Engineer: How does a nanobody grip a surface where acidic side chains crowd around small hydrophobic patches? That is the problem posed by these strands and helices of dihydroneopterin aldolase from Halobacteriales.

Target: MEPTVGERACFEAGIKFGTLYHQFAGTPVSPDSAASLERAMEEAIENQPHASTVTVDILEEELDAAIDHGYTELTGEFMEVEIVIEYEDNEVVTSMAMEDGYPLMRVNDIRRGE

Starting nanobody: QVQLVESGGGMVQPGGSLRLSCAASGFTFSDESMSWVRRAPGKGPEWVSYIKYNGSFTIYADSVKGRFTISRDNAKNTLYLQMNSLKPEDTALYYCARGLFYLYSRYRYWGQGTQVTVSS

Predicted structure:
């Protein structure tokens, strides 16, 4: 059975989240560096095929509570992410945020073009 | 201190137009992606539209697509929403907010809102 366009688009979203997490988790971050890191994460993933936009929000208050010696390591508990994938007339909206103590990734909406 | 001040609301007949503004201060506006969110009477918040920090990407809720246009002027620290072909269903308190578009319930910075009423 052939996967649908929407299923392929969701797979692309999973690849982008995996890449984002692998590339940036563990990166030293402080409130002063958060905006620059957000930009770098967004642009790195947006350069890949099918990524229409990536929005990263590093949670500065949560970061402040965890900081030791002026910085901490970026983990899923300190960020919220939205990724929009465009694949063959489908637009898939996905997110990652903390839910019940876990950084949960979700497919939120699949929109057909035309 | 972060401030977001919405304006431009009012009463308008169905089919009419309004342009909302959101004046931002207390942060580097050109670094922040922004959204419009609305709250109809008796309902929870509903995301309306989003624009990326540099204006390179916009997205709209299906209910407003083709009728509303989000824009920003980073030199003036101002976010806009042009609302055309207004319907009674668009009646709501409209807020601008900083942050993610699908996770809008997690926004940390909200304005006080501007009321839009679409009625005969």
């Amino acid at each position: 059975m052939e996967p649908t366009v929407g299923e392929r688009a969701c797979f692309e979203a999973g690849i982008k989240f995996g890449t984002l997490y692998h590339q940036f988790a563990g990166t030293p971050v402080s409130p002063d560096s958060a905006a620059s890191l957000e930009r770098a994460m967004e642009e790195a993933i947006e350069n890949q095929p099918h990524a229409s936009t990536v929005t990263v929000d590093i949670l500065e208050e949560e970061l402040d509570a965890a900081i030791d010696h002026g910085y901490t390591e970026l983990t899923g508990e300190f960020m919220e992410v939205e990724i929009v994938i465009e694949y063959e007339d489908n637009e898939v909206v996905t997110s990652m945020a903390m839910e019940d103590g876990y950084p949960l990734m979700r497919v939120n909406d699949i929109r057909r073009g035309e | 201190q972060v401030q977001l001040v919405e304006s431009g609301g009012g009463m308008v007949q169905p089919g009419g137009s309004l342009r909302l503004s959101c004046a931002a201060s207390g942060f580097t506006f050109s670094d922040e992606s922004m959204s419009w969110v609305r709250r109809a009477p008796g309902k929870g918040p509903e995301w309306v539209s989003y624009i990326k920090y540099n204006g390179s990407f916009t997205i709209y809720a299906d209910s407003v697509k083709g009728r509303f246009t989000i824009s920003r002027d980073n030199a003036k620290n101002t976010l806009y929403l042009q609302m055309n072909s207004l319907k009674p269903e668009d009646t709501a308190l409209y807020y601008c907010a900083r942050g993610l578009f699908y996770l809008y319930s997690r926004y940390r910075y909200w304005g006080q809102g501007t009321q839009v009423t679409v009625s005969s």

Analyst: Every structure here is predicted, and every effect on binding is computed from it rather than measured. Numbering runs sequentially along each chain, with no antibody scheme, and substitutions are always in the binder.

Engineer: What does E32H/S105D do? Neither original residue has a steady target contact.

Analyst: Computed binding is about level, so the starting design stays. H32 only grazes target E60, and D105 finds no partner, which may explain the indifference.

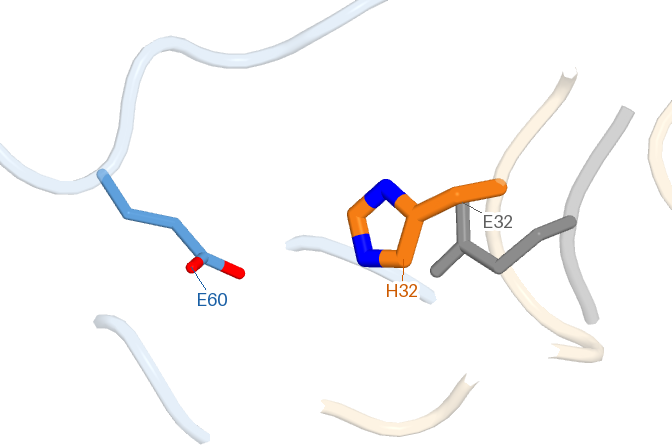
E32H near target E60, with the old side chain gray, the new one orange and target residues blue. These views use one predicted model apiece and draw its polar contacts as dashes; the text follows the consensus of the predictions, so the two can differ.

Engineer: And L100N/R108H? In CDR3, L100 lies against target T55, D57, E80 and E82, and R108 against target L59.

Analyst: It ranks about the same and is not kept. N100 retains target T55 and E82, while H108 loses contact, so the missing interactions look dispensable.

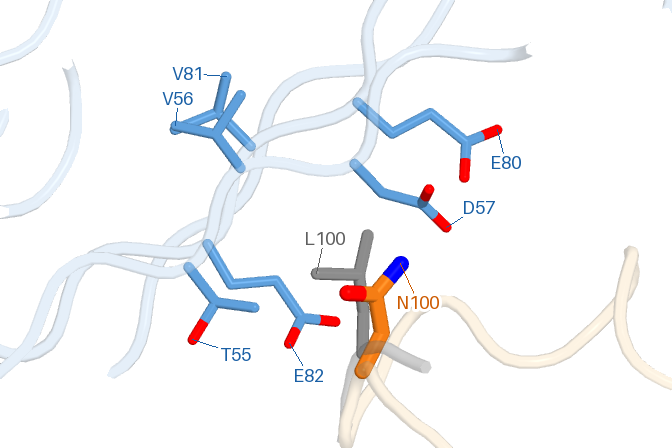
L100N among target T55, D57, E80 and E82.

Engineer: What about K52N/F101H? K52, in CDR2, forms a salt bridge with target E46 and hydrogen bonds to T53 and the V54 backbone. F101 covers target E82, V84 and V93, its backbone bonding to E82.

Analyst: Computed binding goes down sharply. No reliable pose emerges, so either substitution could be responsible.

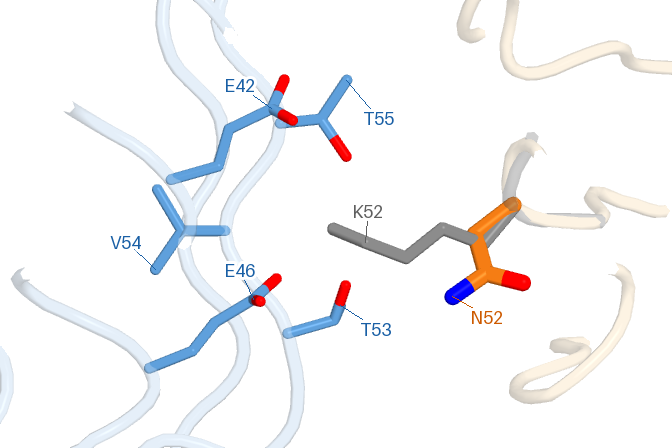
K52N overlaid on the earlier pose, near target E46, T53 and V54.

Engineer: How does F57L/Y102E fare? F57 rests on target S52, T53 and V84. Y102 touches target V93 and N108, with a backbone bond to E82.

Analyst: It ranks far worse, with no dependable placement. Losing two rings and adding a carboxylate near an acidic surface are both plausible costs.

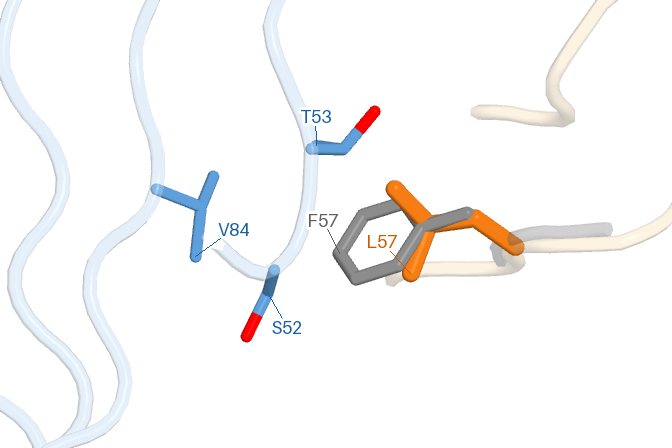
F57L overlaid on the earlier pose, near target S52, T53 and V84.

Engineer: K52P/F101M again replaces the lysine that pairs with target E46 and the ring over target V84 and V93. What happens?

Analyst: It is predicted to impair binding greatly, and the pose is uncertain. Proline offers neither charge nor a hydrogen bond donor, though methionine may contribute too.

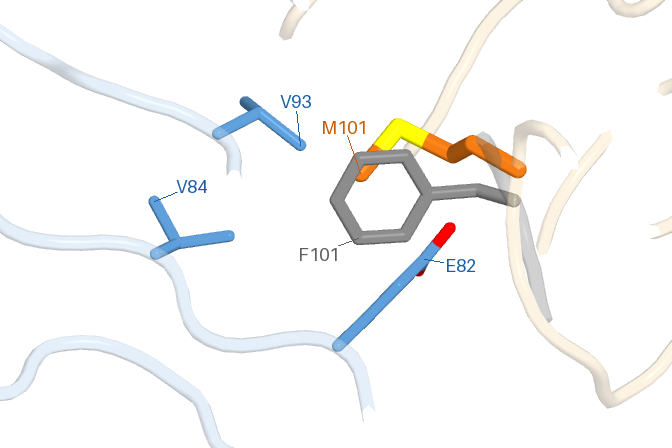
F101M beside target E82, V84 and V93.

Engineer: Consider Y53G/R106W. Y53 leans on target R39, while R106 pairs with target E80 and touches A97.

Analyst: This heavily underperforms in silico and has no trustworthy pose. Glycine removes a packing surface and tryptophan a complementary charge, and either could matter.

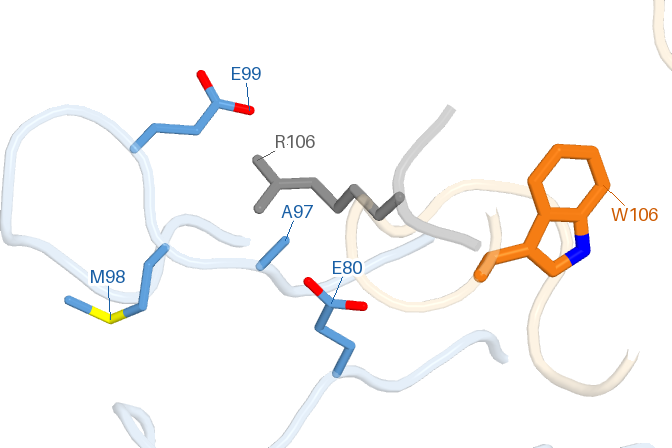
R106W overlaid on the earlier pose, near target E80 and A97.

Engineer: Y50K/K52Y swaps two CDR2 residues. Y50 hydrogen bonds to target T55, and K52 to target T53 and V54. How does it rank?

Analyst: Far worse than the start, still the best design so far. No clear pose is found, which suggests that keeping the same charge in the loop is not enough.

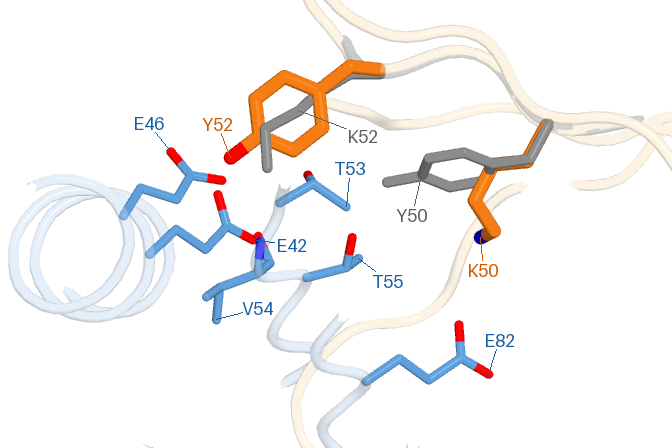
Y50K/K52Y overlaid on the earlier pose, near target E46, T53 and T55.

Engineer: What of Y50W/F101A, replacing the hydroxyl bonded to target T55 and the ring over target E82, V84 and V93?

Analyst: Computed binding goes up greatly, making this the best design so far. W50 lies against target T55, and A101 keeps the backbone bond to target E82, which needs no ring. Binder Y53 gains a hydrogen bond to target E42, although binder L103 loses its bond to E82 and binder E32 now sits near target D57. Broader packing at 50 or less crowding at 101 may help, but the two cannot be separated.

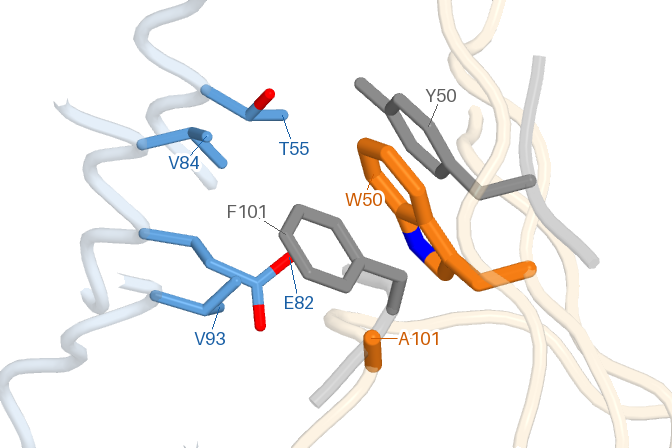
Y50W/F101A against target T55, E82, V84 and V93.

Engineer: On that background, what does E32V/Y53V do? E32 faces the like charge of target D57, and Y53 touches and hydrogen bonds to target R39 and E42.

Analyst: It is far inferior by the score. The pose changes, leaving V32 without a partner and V53 against target T53. Valine may be too short to reach the helix as tyrosine does.

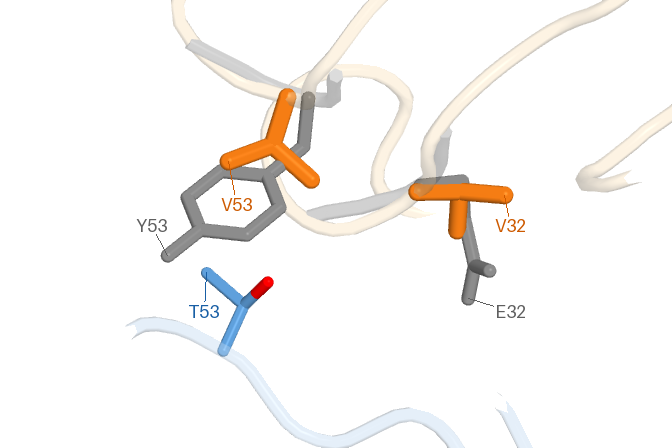
E32V/Y53V with target T53, the old binder overlaid on the new pose.

Engineer: And W50Y/Y102F? W50 covers target T55. Y102 touches target V93 and N108 and bonds to E82 and now D109.

Analyst: Computed binding drops steeply. Y50 regains its bond to target T55, while F102 keeps the packing but neither hydrogen bond. The missing hydroxyl or the smaller ring at 50 could be responsible.

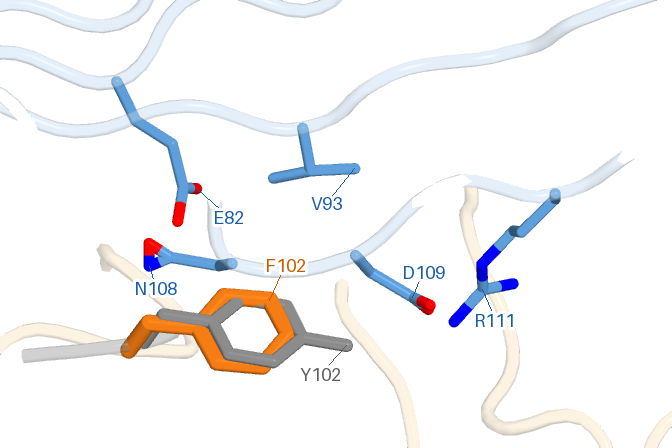
Y102F among target E82, V93, N108 and D109.

Engineer: How about K52R/Y109F? K52 pairs with target E46, and binder Y109 hydrogen bonds to target E61.

Analyst: It ranks far worse and cannot be placed reliably. Charge is preserved, so the cause may be arginine's shape or the lost hydroxyl.

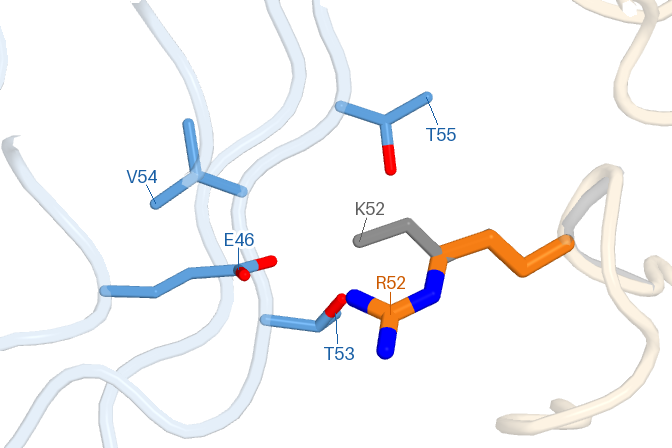
K52R overlaid on the earlier pose, near target E46, T53 and V54.

Engineer: S33T/Y109R changes a serine that brushes target T55 and the tyrosine bonded to target E61. The result?

Analyst: It is predicted to impair binding severely. With no credible pose, contacts cannot say why, even though arginine might seem suited to a glutamate.

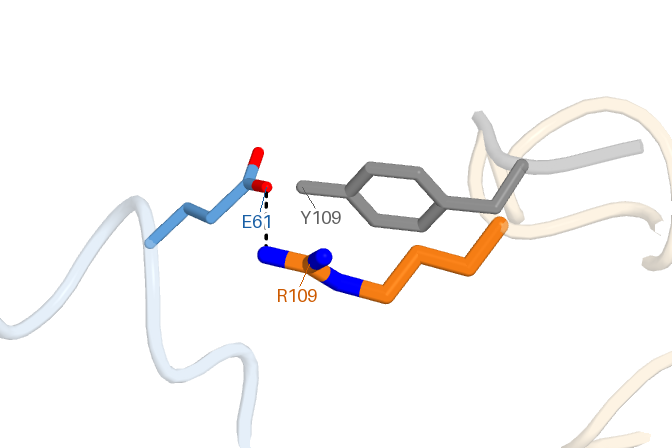
Y109R near target E61.

Engineer: What about K52Y/F57I, at the salt bridge to target E46 and the ring on target S52, T53 and V84?

Analyst: It underperforms by a wide margin in silico, and no pose settles. Tyrosine cannot form that salt bridge, and isoleucine may cover the strands poorly.

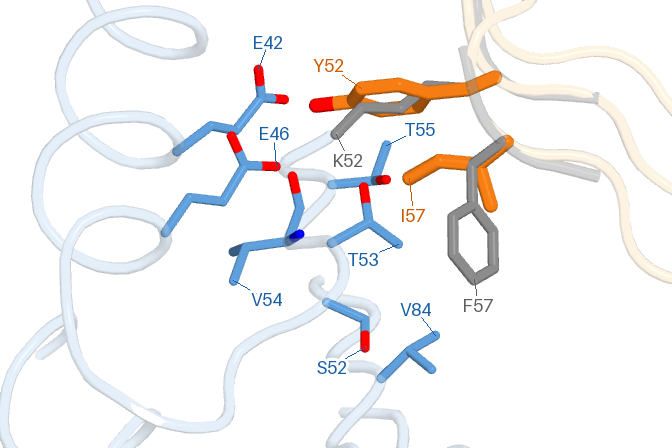
K52Y/F57I overlaid on the earlier pose, near target E46, T53 and V84.

Engineer: And E32K/Y53F? E32, in CDR1, sits by target D57, and Y53 bonds to target R39 and E42.

Analyst: It is predicted to improve binding and becomes the best design so far. K32 forms salt bridges with target E38, D57 and E60, and binder R98 gains one with E60. F53 still rests on target R39 without the hydrogen bonds. Turning repulsion into attraction is a plausible reason, though neither substitution is isolated.

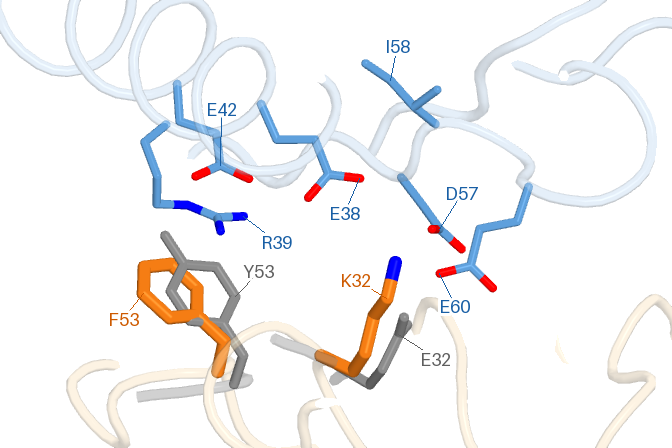
E32K/Y53F with target E38, R39, D57 and E60.

Engineer: From there, K32Q/W50Y alters the lysine in that acidic cluster and the tryptophan on target T55. How does it do?

Analyst: Computed binding goes far down. Q32 merely skims target D57, and Y50 target T55 and E82. Lost salt bridges could explain it, but both designs restoring Y50 fall, hinting that tryptophan matters too.

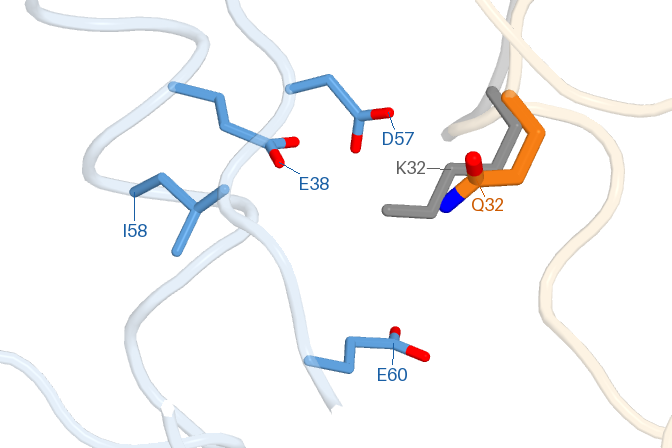
K32Q near target E38, D57 and E60.

Engineer: What does K52S/Y102A do? K52 holds target E46, T53 and V54, and Y102 now bonds to target E82, D109 and R111.

Analyst: It ranks far worse. Neither small residue keeps a steady contact, and the pose shifts, taking binder W50 off target T55. The longer side chains probably help position the nanobody.

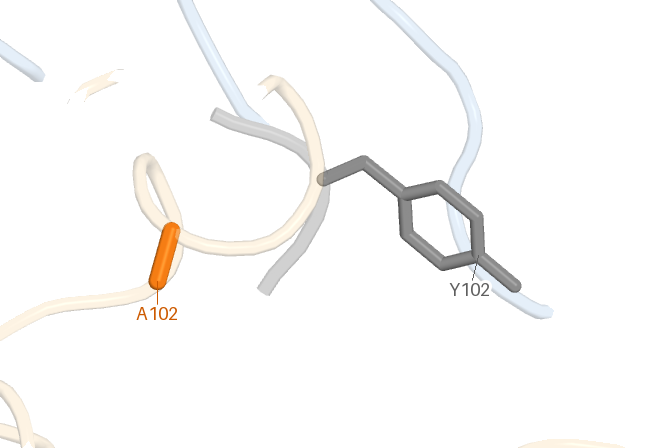
Y102A, with the old binder overlaid on the new pose.

Engineer: Consider F53H/F57T. F53 lies on target R39, and F57 on target S52, T53 and V84.

Analyst: It is inferior by the score. H53 keeps its packing and adds a hydrogen bond to target R39, but T57 scarcely reaches target T53. Lost coverage of the strands may outweigh the new bond.

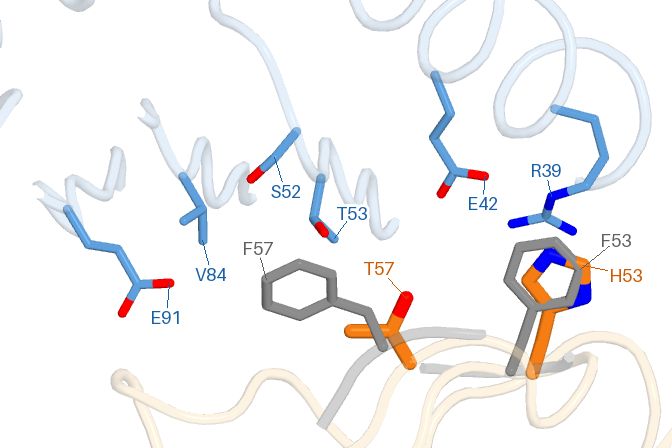
F53H/F57T near target R39, S52, T53 and V84.

Engineer: And F53D/R106I? F53 contacts target R39, while R106 pairs with target E80, touches A97 and bonds to the M98 backbone.

Analyst: Computed binding goes down markedly. D53 forms a salt bridge with target R39 but sits near the like charge of target E42, and I106 hardly meets target E80 or A97. Repulsion and the lost arginine contacts may both count.

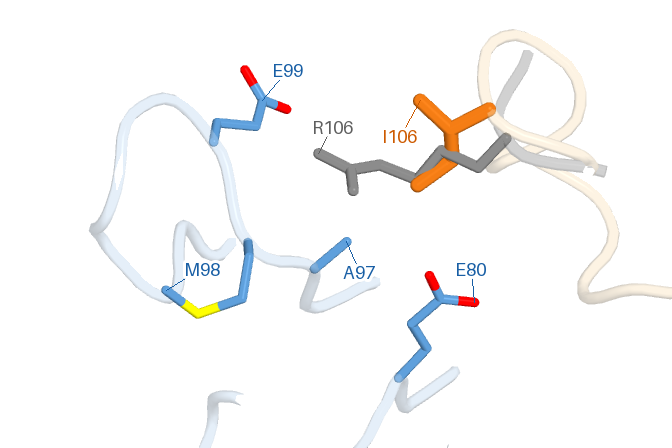
R106I beside target E80, A97 and M98.

Engineer: Which design is best overall?

Analyst: E32K/Y50W/Y53F/F101A, which ranks far better than the start and has a confidently predicted interface.

Final nanobody: QVQLVESGGGMVQPGGSLRLSCAASGFTFSDKSMSWVRRAPGKGPEWVSWIKFNGSFTIYADSVKGRFTISRDNAKNTLYLQMNSLKPEDTALYYCARGLAYLYSRYRYWGQGTQVTVSS

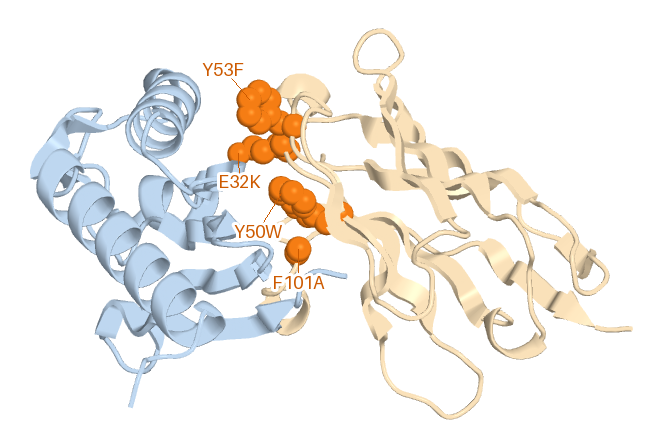
The final complex, with the target pale blue, the binder pale orange and side chains that differ from the start as orange spheres.

Engineer: So what does this target want from a binder?

Analyst: Since substitutions come in pairs, each preference is an inference. The predictions favor precisely placed positive charges: binder K32 among target E38, D57 and E60, binder K52 at target E46, and binder R106 at target E80. They favor aromatic CDR2 residues, with W50, F53 and F57 covering target T55, R39 and V84 respectively. In CDR3, alanine suffices at 101, where the backbone bonds to target E82, while tyrosines at 102 and 109 offer hydrogen bonds to target D109 and E61. They argue against replacing binder K52, even with arginine, shrinking the rings at 50, 53, 57 or 102, and setting acidic side chains beside the target's own.